The problem at this site is one of charge. The target presents a helix face crowded with acidic side chains, yet basic residues sit among and beside them, and only small patches of greasy surface lie between. A binder has to answer the acids without pushing against the bases, and still bury enough surface to hold on.

The target is a DUF6471 domain-containing protein from Erythrobacteraceae, and the binder is a nanobody. Everything here, structures and binding effects alike, is computed; nothing was measured in the laboratory.

Target sequence: MANDEKVWEALAKNTLRAAMMQRGVSYAVLAERLEEIGVRDNEVNLRNKVARGRFTAVFLMQCLKALDAEWIHIPGSLDEATGKQGAQHLAKKSRTPD

Starting nanobody: QVQLVETGGGLVQAGGSLRLSCAASGRTFNIRRMAWFRQAPGTEREFVALIYFNGITRYADSVKGRFVISRDNDKNMAYLQMNSLKSEDTAIYYCGAAQEYSTYTVTDPRAYDYWGQGTQVTVSS

Predicted complex (target, then binder):
Amino acid sequence: MANDEKVWEALAKNTLRAAMMQRGVSYAVLAERLEEIGVRDNEVNLRNKVARGRFTAVFLMQCLKALDAEWIHIPGSLDEATGKQGAQHLAKKSRTPD
Amino acid sequence: QVQLVETGGGLVQAGGSLRLSCAASGRTFNIRRMAWFRQAPGTEREFVALIYFNGITRYADSVKGRFVISRDNDKNMAYLQMNSLKSEDTAIYYCGAAQEYSTYTVTDPRAYDYWGQGTQVTVSS
Repeated sequence: MANDEKVWEALAKNTLRAAMMQRGVSYAVLAERLEEIGVRDNEVNLRNKVARGRFTAVFLMQCLKALDAEWIHIPGSLDEATGKQGAQHLAKKSRTPD
Repeated sequence: QVQLVETGGGLVQAGGSLRLSCAASGRTFNIRRMAWFRQAPGTEREFVALIYFNGITRYADSVKGRFVISRDNDKNMAYLQMNSLKSEDTAIYYCGAAQEYSTYTVTDPRAYDYWGQGTQVTVSS
């Protein structure tokens, strides 16, 4: 069913967006960091790919590496992941990057 | 902790060439990127070119095809070959360096932690 895929897509989207927000990294800056590690993309493509939540595991790893992320949080329930009930709880308001 | 010194500025006729050098000294391990910016009187500091440690480069549109940035990682040097110079290239050229990721874009001066004192380039018509 489309609903099942949408929930998993939202989890993927919100997990990566939370990692970006936690580190204060915009899509423009993410694109530059990806370029530095040899991954070509642009701000528009990145925003669209992340928004769909259907990106590959390889793309996720590239983004996490560019974010200098050692770990990620995965929400405990899919309802929290949808953004309608608690996705902002996972994304935490902006934190000063170390 | 990193000191940058630019050399190579001067007066040159339009259409001419100059080569700028930037020497980094001090704790120069892991300089992720080096960049050239420029500033003319009454303007804000403008991005010119950058080069990452791995040799990937980026240029401002106004200098593409005319300027070439390069670096020597062993000597902690960056170079800016400026060809086909125009009067609008007249400015103080600054070398910047960063050892860490930034949350600012790499074309923003705030993305660089260390700066030289600048070298004047004057292009006469």

Residues are numbered sequentially along each chain. On the target, E32, E35 and E36 supply the helical acids, R33 lies among them, R40 and D68 sit in nearby loops, and A28, V29, I37 and A66 are the less polar spots. In the starting model, binder R32 in CDR1 forms a salt bridge with target E36. In CDR2, Y52 packs against E36, N54 hydrogen-bonds to the backbone of E36, I56 packs against E35, and R58 bridges E32 and E35. In CDR3, Y101 lies against R33 and D68, S102 uses its backbone to hydrogen-bond R33, T103 packs against G24, T105 against E32, and V106 holds E32 through both its backbone and its side chain. This design is the first baseline.

## Trial 1: Y52E, Y101K, S102A

The first mutation replaces the CDR2 tyrosine that packs against target E36. The other two are neighbors in CDR3: Y101 covers R33 and D68, and S102 holds R33 through its backbone. Under Y52E, Y101K and S102A, predicted affinity for the target goes down sharply, so the baseline stays. The model finds no dependable placement for the new side chains. A likely contributor is Y52E, which would bring a negative charge toward the acidic E36.

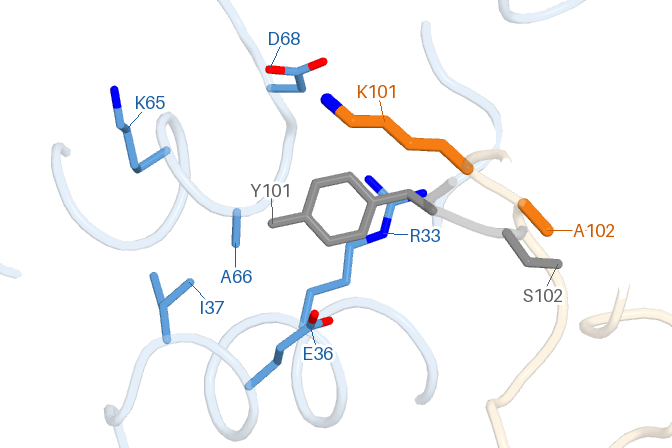
Y101K and S102A laid onto the earlier design's pose, with the old side chains gray, the new ones orange and target residues including R33, E36 and D68 blue. Throughout, dashed lines are the polar contacts of just the one model drawn; the description keeps to bonds found in a majority of the models.

## Trial 2: Y52N, Y101N, Y104T

Three tyrosines change here. Y52 packs against E36, Y101 against R33 and D68, and Y104, also in CDR3, makes only slight contact with V29 and E32. As long as Y52N, Y101N and Y104T are included, the binder is expected to underperform the baseline, which is kept. N52 still reaches E36, and N101 touches R33 and hydrogen-bonds to D68. Binder R32, however, trades its salt bridge with E36 for one with D68. The smaller side chains probably cover less surface than the tyrosine rings did.

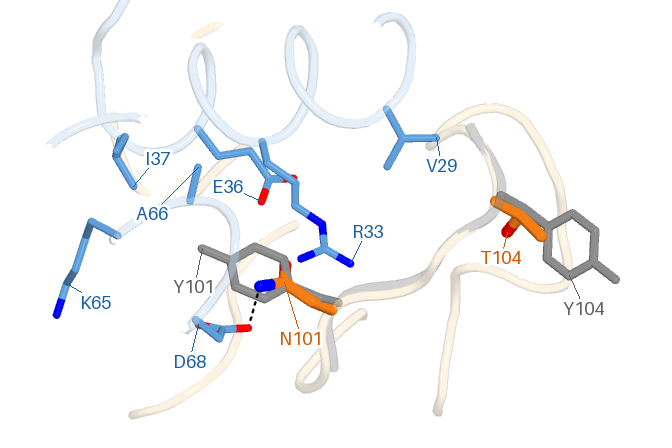
Y101N and Y104T near target residues V29, R33, E36 and D68.

## Trial 3: I56F, Y101H, Y104F

I56 in CDR2 packs against E35; Y101 and Y104 have the CDR3 contacts already described. Our model estimated that I56F, Y101H and Y104F together did not appreciably change binding, and the baseline is retained. F56 still packs against E35, F104 keeps its light touch on V29 and E32, and H101 hydrogen-bonds to R33, E36 and D68. The added polar contacts bring no predicted gain, perhaps because they only make up for the lost tyrosine surface.

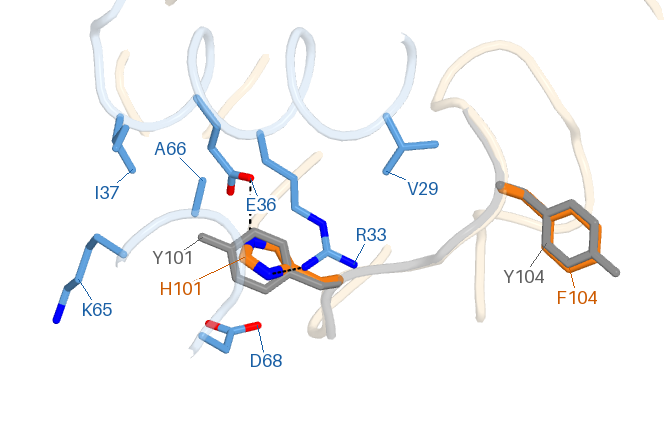
Y101H and Y104F beside target residues V29, R33, E36 and D68.

## Trial 4: R32Q, Y101A, S102T

R32 is the CDR1 residue whose positive charge meets target E36. Y101 packs on R33 and D68, and S102 makes its backbone hydrogen bond to R33. The combination of R32Q, Y101A and S102T seems to diminish predicted affinity severely, so the baseline does not move. No reliable arrangement emerges from which to read new contacts. Glutamine is neutral, so losing the charge opposite E36 is a plausible part of the cause, as is the surface lost with Y101A.

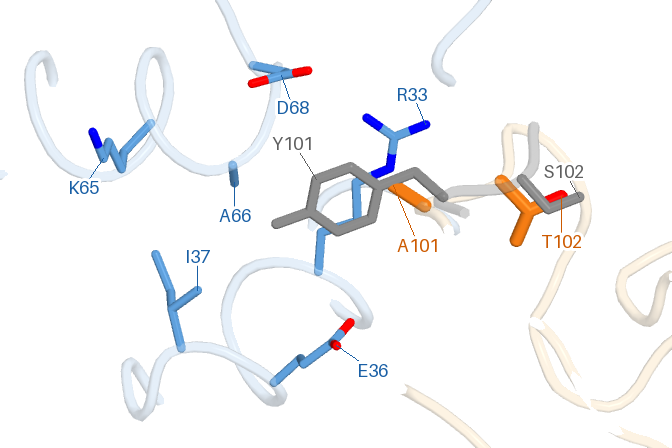
Y101A and S102T laid onto the earlier design's pose, near target residues R33, E36 and D68.

## Trial 5: Y52L, I56V, R58Y

All three mutations fall in CDR2. Y52 packs against E36, I56 against E35, and R58 forms salt bridges with both E32 and E35. According to the prediction, Y52L, I56V and R58Y make the binder worse at holding the target, and the baseline remains in place. L52 and V56 keep their neighbors, and N54 now hydrogen-bonds to the backbone of E35. Y58 manages a hydrogen bond to E35 but no salt bridge. The missing positive charge between two acids is the likeliest weakness, though the trial does not isolate it.

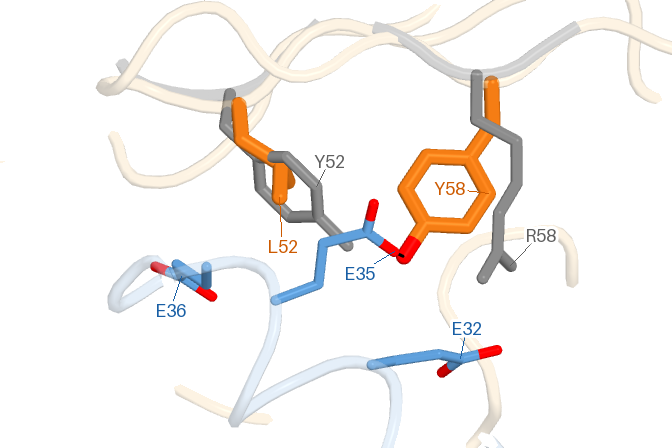
Y52L and R58Y facing target residues E32, E35 and E36.

## Trial 6: Y52F, S102N, T103V

Y52F removes only the hydroxyl from the ring that packs on E36. S102N changes the residue whose backbone holds R33, and T103V alters the CDR3 side chain that packs against G24. Under Y52F, S102N and T103V, predicted affinity holds about steady; the baseline is not replaced. F52 packs against both E35 and E36, N102 keeps the backbone hydrogen bond, V103 still covers G24, and N54 gains a hydrogen bond to the backbone of E35. These are modest changes in size and polarity, which fits the small effect.

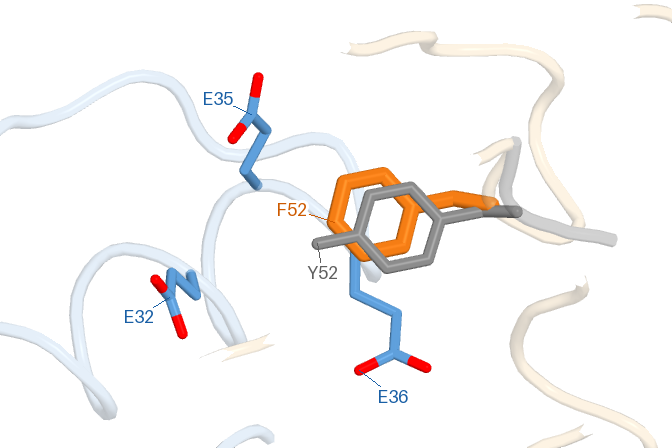
Y52F near target residues E32, E35 and E36.

## Trial 7: R32I, Y101E, S102G

The residues are those of trial 4: R32 bridged to E36, Y101 packed on R33 and D68, and S102 bonded through its backbone to R33. As long as R32I, Y101E and S102G are included, the binder is predicted to fall far short of the baseline, which therefore carries on. The model again settles on no trustworthy pose. Isoleucine cannot offer E36 a charge, and that loss probably contributes; the shares of the other two mutations cannot be separated.

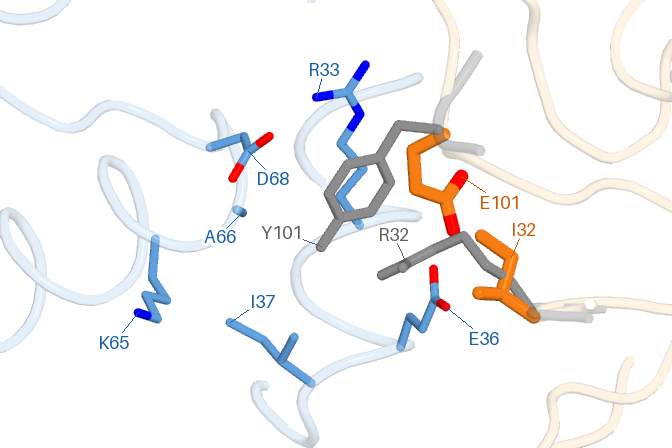
R32I and Y101E laid onto the earlier design's pose, near target residues R33, E36 and D68.

## Trial 8: I56F, Y101W, V106K

I56 packs against E35 and Y101 against R33 and D68. V106, late in CDR3, packs against E32 and hydrogen-bonds to it through its backbone. Our model estimated that I56F, Y101W and V106K diminished binding, and the baseline holds its place. Yet the contacts look richer: W101 spreads over R33, E36, I37 and D68, K106 adds a salt bridge with E32, and binder R33 forms one with E36. Nothing in this list explains the drop. It is a reminder that more contacts need not mean a better prediction.

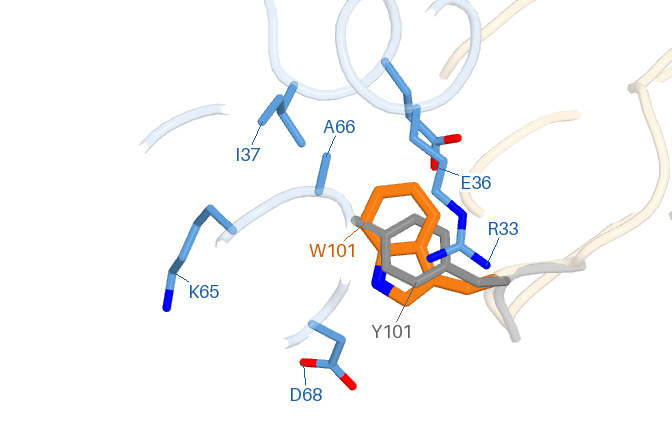
Y101W among target residues R33, E36, I37 and D68.

## Trial 9: T103G, Y104R, T105S

These three sit in a row in CDR3. T103 packs against G24, Y104 grazes V29 and E32, and T105 packs against E32. Together, T103G, Y104R and T105S seem to diminish predicted affinity, leaving the baseline as it was. The whole pose shifts. G103 only brushes A28 and V29, S105 has no steady partner, I56 moves from E35 to I37, and Y101 loses D68. R58 gives up E32 and ends near the like-charged R40. Trimming side chains at 103 and 105 may have left too little surface to hold the original placement.

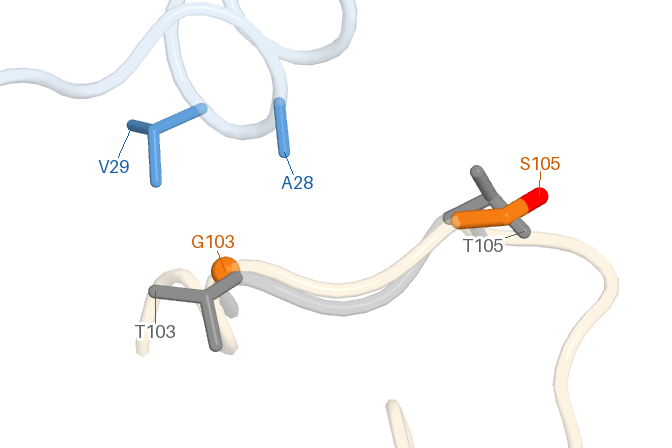
T103G and T105S near target residues A28 and V29, with the old binder laid onto the new pose.

## Trial 10: Y52R, S102G, Y104F

Y52 packs against E36, S102 holds R33 through its backbone, and Y104 has only its light contact with V29 and E32. According to the prediction, Y52R, S102G and Y104F make the binder much worse at holding the target, and the baseline stands. No confident placement is available. Charge alone would favor an arginine near E36, so the result is not explained by simple attraction; the loss of the aromatic ring at 52 may matter more.

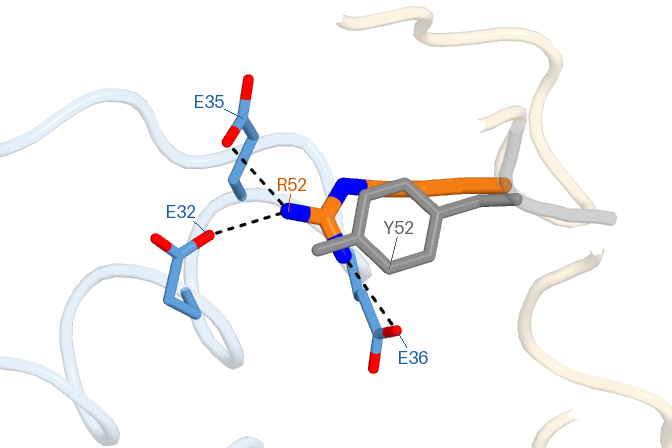
Y52R facing target residues E32, E35 and E36.

## Trial 11: N54S, Y101L, T105R

N54 in CDR2 hydrogen-bonds to the backbone of E36. Y101 packs against R33 and D68, and T105 against E32. Under N54S, Y101L and T105R, predicted affinity for the target goes up, and this triple mutant becomes the new baseline. S54 gives up the hydrogen bond and merely grazes E36. L101 keeps both of its predecessor's partners, while R105 packs against A28 and E32 and forms a salt bridge with E32. That new pairing of opposite charges is a reasonable source of the gain, but the three mutations were not tested apart.

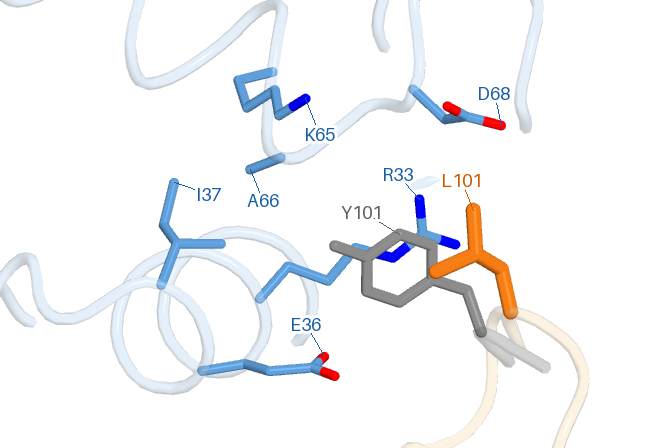
Y101L near target residues R33, E36, I37 and D68.

## Trial 12: S54R, Y104Q, R105D

In the new baseline, S54 lies lightly against E36, Y104 touches V29 and E32 only slightly, and R105 is paired with E32. As long as S54R, Y104Q and R105D are included, the binder is expected to trail the baseline by a wide margin, so no mutation carries forward. The new contacts cannot be read with confidence. R105D swaps a positive charge for a negative one opposite E32, and repulsion there is a likely part of the loss.

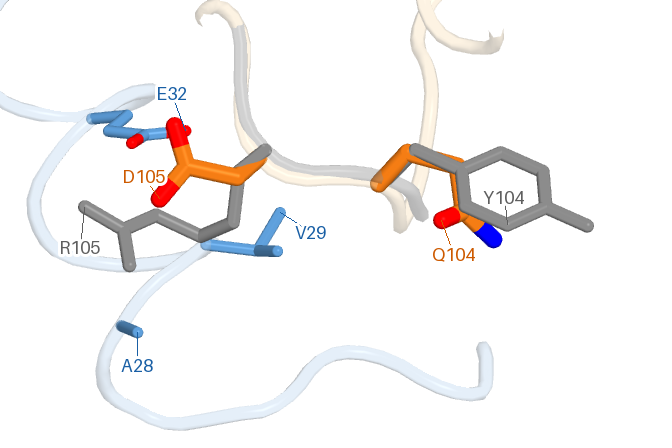
Y104Q and R105D laid onto the earlier design's pose, near target residues A28, V29 and E32.

## Trial 13: T103L, Y104V, V106P

T103 packs against G24, Y104 sits loosely by V29 and E32, and V106 grips E32 with backbone and side chain. Our model estimated that T103L, Y104V and V106P greatly diminished binding; the baseline is unchanged. The pose is too uncertain to assign contacts. Leucine is bulkier than threonine and may fit poorly beside G24, but the other two mutations could be equally responsible.

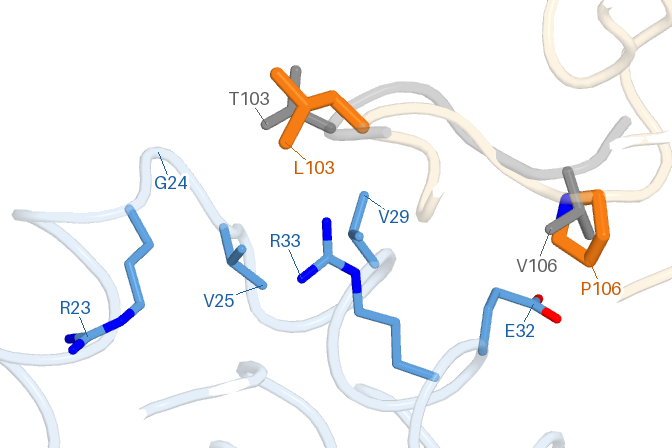
T103L and V106P near target residues including G24, V29, E32 and R33.

## Trial 14: R32W, Y52R, R58Q

R32 pairs with E36 and R58 with E32 and E35. In this baseline Y52 packs against E35 and E36 and also hydrogen-bonds to E35. The set R32W, Y52R and R58Q seems to diminish predicted affinity drastically, and the baseline is kept. No dependable pose results. Two positive charges facing the acids disappear, and the one added at 52 evidently does not make up for them in the model.

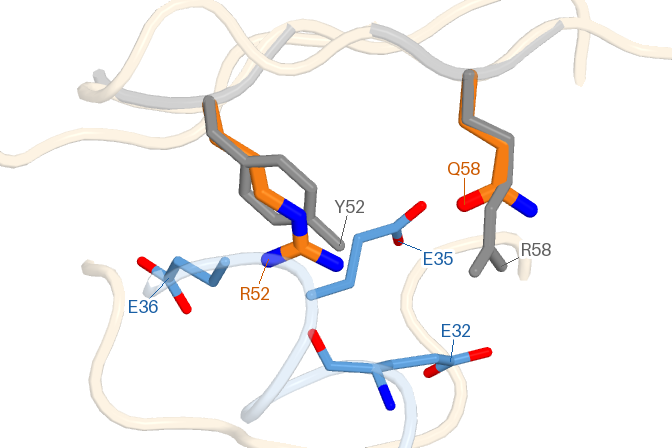
Y52R and R58Q laid onto the earlier design's pose, near target residues E32, E35 and E36.

## Trial 15: R58K, T103G, R105S

R58 bridges E32 and E35, T103 packs against G24, and R105 pairs with E32 while also covering A28. According to the prediction, R58K, T103G and R105S make the binder far worse at holding the target, so the baseline persists. K58 keeps its salt bridge with E35 but not the one with E32. G103 has only slight contact with G24, V29 and R33, S105 hydrogen-bonds to E32, and Y52 loses its hydrogen bond to E35. With R105 gone and K58 no longer bridging E32, that acid has lost both of its salt bridges, a likely weakness.

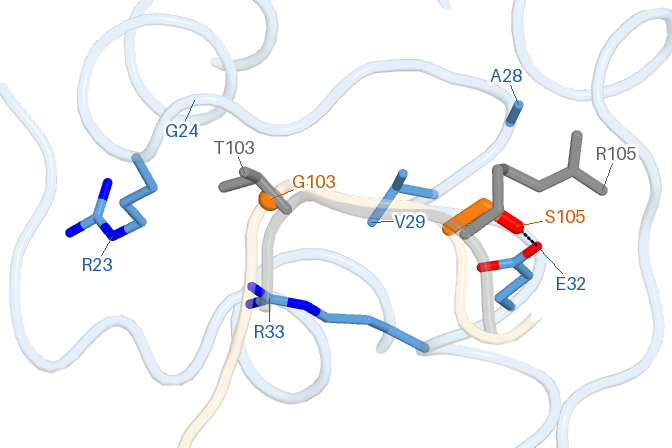
T103G and R105S near target residues including G24, A28, V29 and E32.

## Trial 16: Y52F, F53A, R58K

This set lies entirely in CDR2. Y52 packs against E35 and E36 and hydrogen-bonds to E35, F53 has no steady partner on the target, and R58 bridges E32 and E35. Under Y52F, F53A and R58K, predicted affinity goes up, and the design carrying them becomes the new baseline. F52 packs against E32, E35 and E36, A53 lies lightly by E36, and K58 retains the bridge to E35. Elsewhere, binder R33 pairs with E36, S54 hydrogen-bonds to the backbone of E35, and I56 reaches G38. The broader aromatic packing at 52 may help, with a positive charge preserved at 58, though the trial cannot divide the credit.

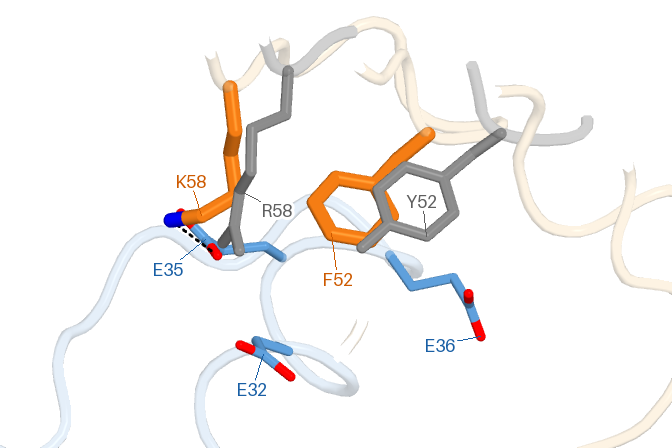
Y52F and R58K facing target residues E32, E35 and E36.

## Trial 17: R32Y, S102L, Y104V

R32 now both packs against E36 and forms a salt bridge with it. S102 keeps its backbone hydrogen bond to R33, and Y104 its faint contact with V29 and E32. As long as R32Y, S102L and Y104V are included, the binder is predicted to underperform the baseline badly, and the baseline survives. No clear pose is found. Tyrosine brings size but no positive charge to E36, which probably accounts for some of the loss.

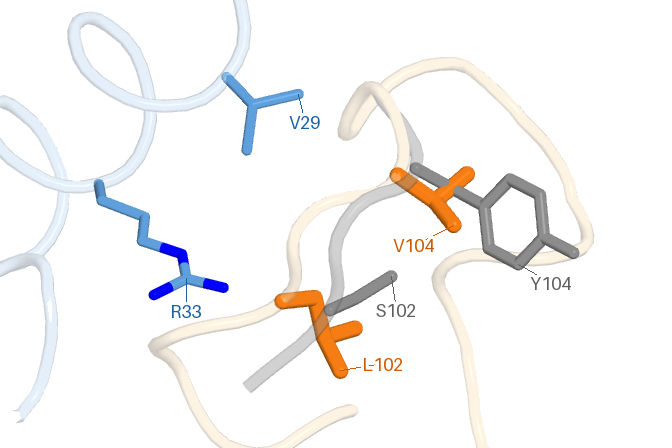
S102L and Y104V laid onto the earlier design's pose, near target residues V29 and R33.

## Trial 18: F52R, I56L, V106A

F52 packs against E32, E35 and E36. I56 covers E35, G38 and R40, and V106 holds E32 by its backbone and side chain. Our model estimated that F52R, I56L and V106A strongly diminished binding, so the baseline is again retained. The placement is unreliable and shows no contacts to interpret. Losing the aromatic surface at 52 is a plausible contributor, as is the smaller side chain at 106.

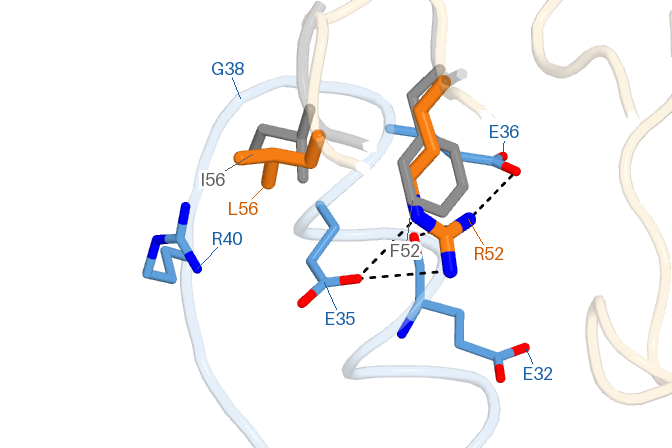
F52R and I56L near target residues E32, E35, E36, G38 and R40.

## What this target wants from a binder

The best design overall is the one from trial 16. It carries Y52F, F53A, N54S, R58K, Y101L and T105R relative to the start, and is predicted to bind far better than the start, with moderate confidence in its interface.

Final nanobody: QVQLVETGGGLVQAGGSLRLSCAASGRTFNIRRMAWFRQAPGTEREFVALIFASGITKYADSVKGRFVISRDNDKNMAYLQMNSLKSEDTAIYYCGAAQELSTYRVTDPRAYDYWGQGTQVTVSS

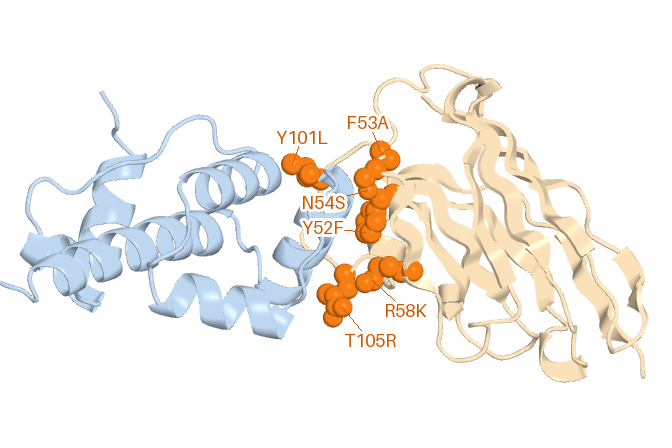
The whole final complex, with the target pale blue, the binder pale orange and the side chains that differ from the start shown as orange spheres.

The predictions favor positive charge opposite the helical acids. R32 answers E36, and every trial that replaces it fares far worse. Position 58 wants a basic residue: lysine appears in the best design, while tyrosine and glutamine appear only in losing sets. At 105, arginine accompanies a gain, and serine or aspartate accompanies losses.

Charge has to be in the right place, though. Position 52 favors an aromatic ring, phenylalanine above all. Arginine there falls far behind in all three of its trials, despite the acids nearby.

At 101, leucine over R33 and D68 has the best record. Histidine is tolerated, while alanine, asparagine, tryptophan and either charge sit in losing sets. S102 is best left alone or changed to asparagine; alanine, glycine, threonine and leucine all coincide with large losses. T103 tolerates valine, but not, it appears, glycine or leucine. V106 should stay, and I56 gains nothing from replacement.

Most of these mutations were tried in groups, so the lessons are tendencies rather than proofs. What to avoid is clearer: negative charge facing E32 or E36, loss of the basic residues that meet the acids, and the assumption that a longer list of contacts means a stronger binder.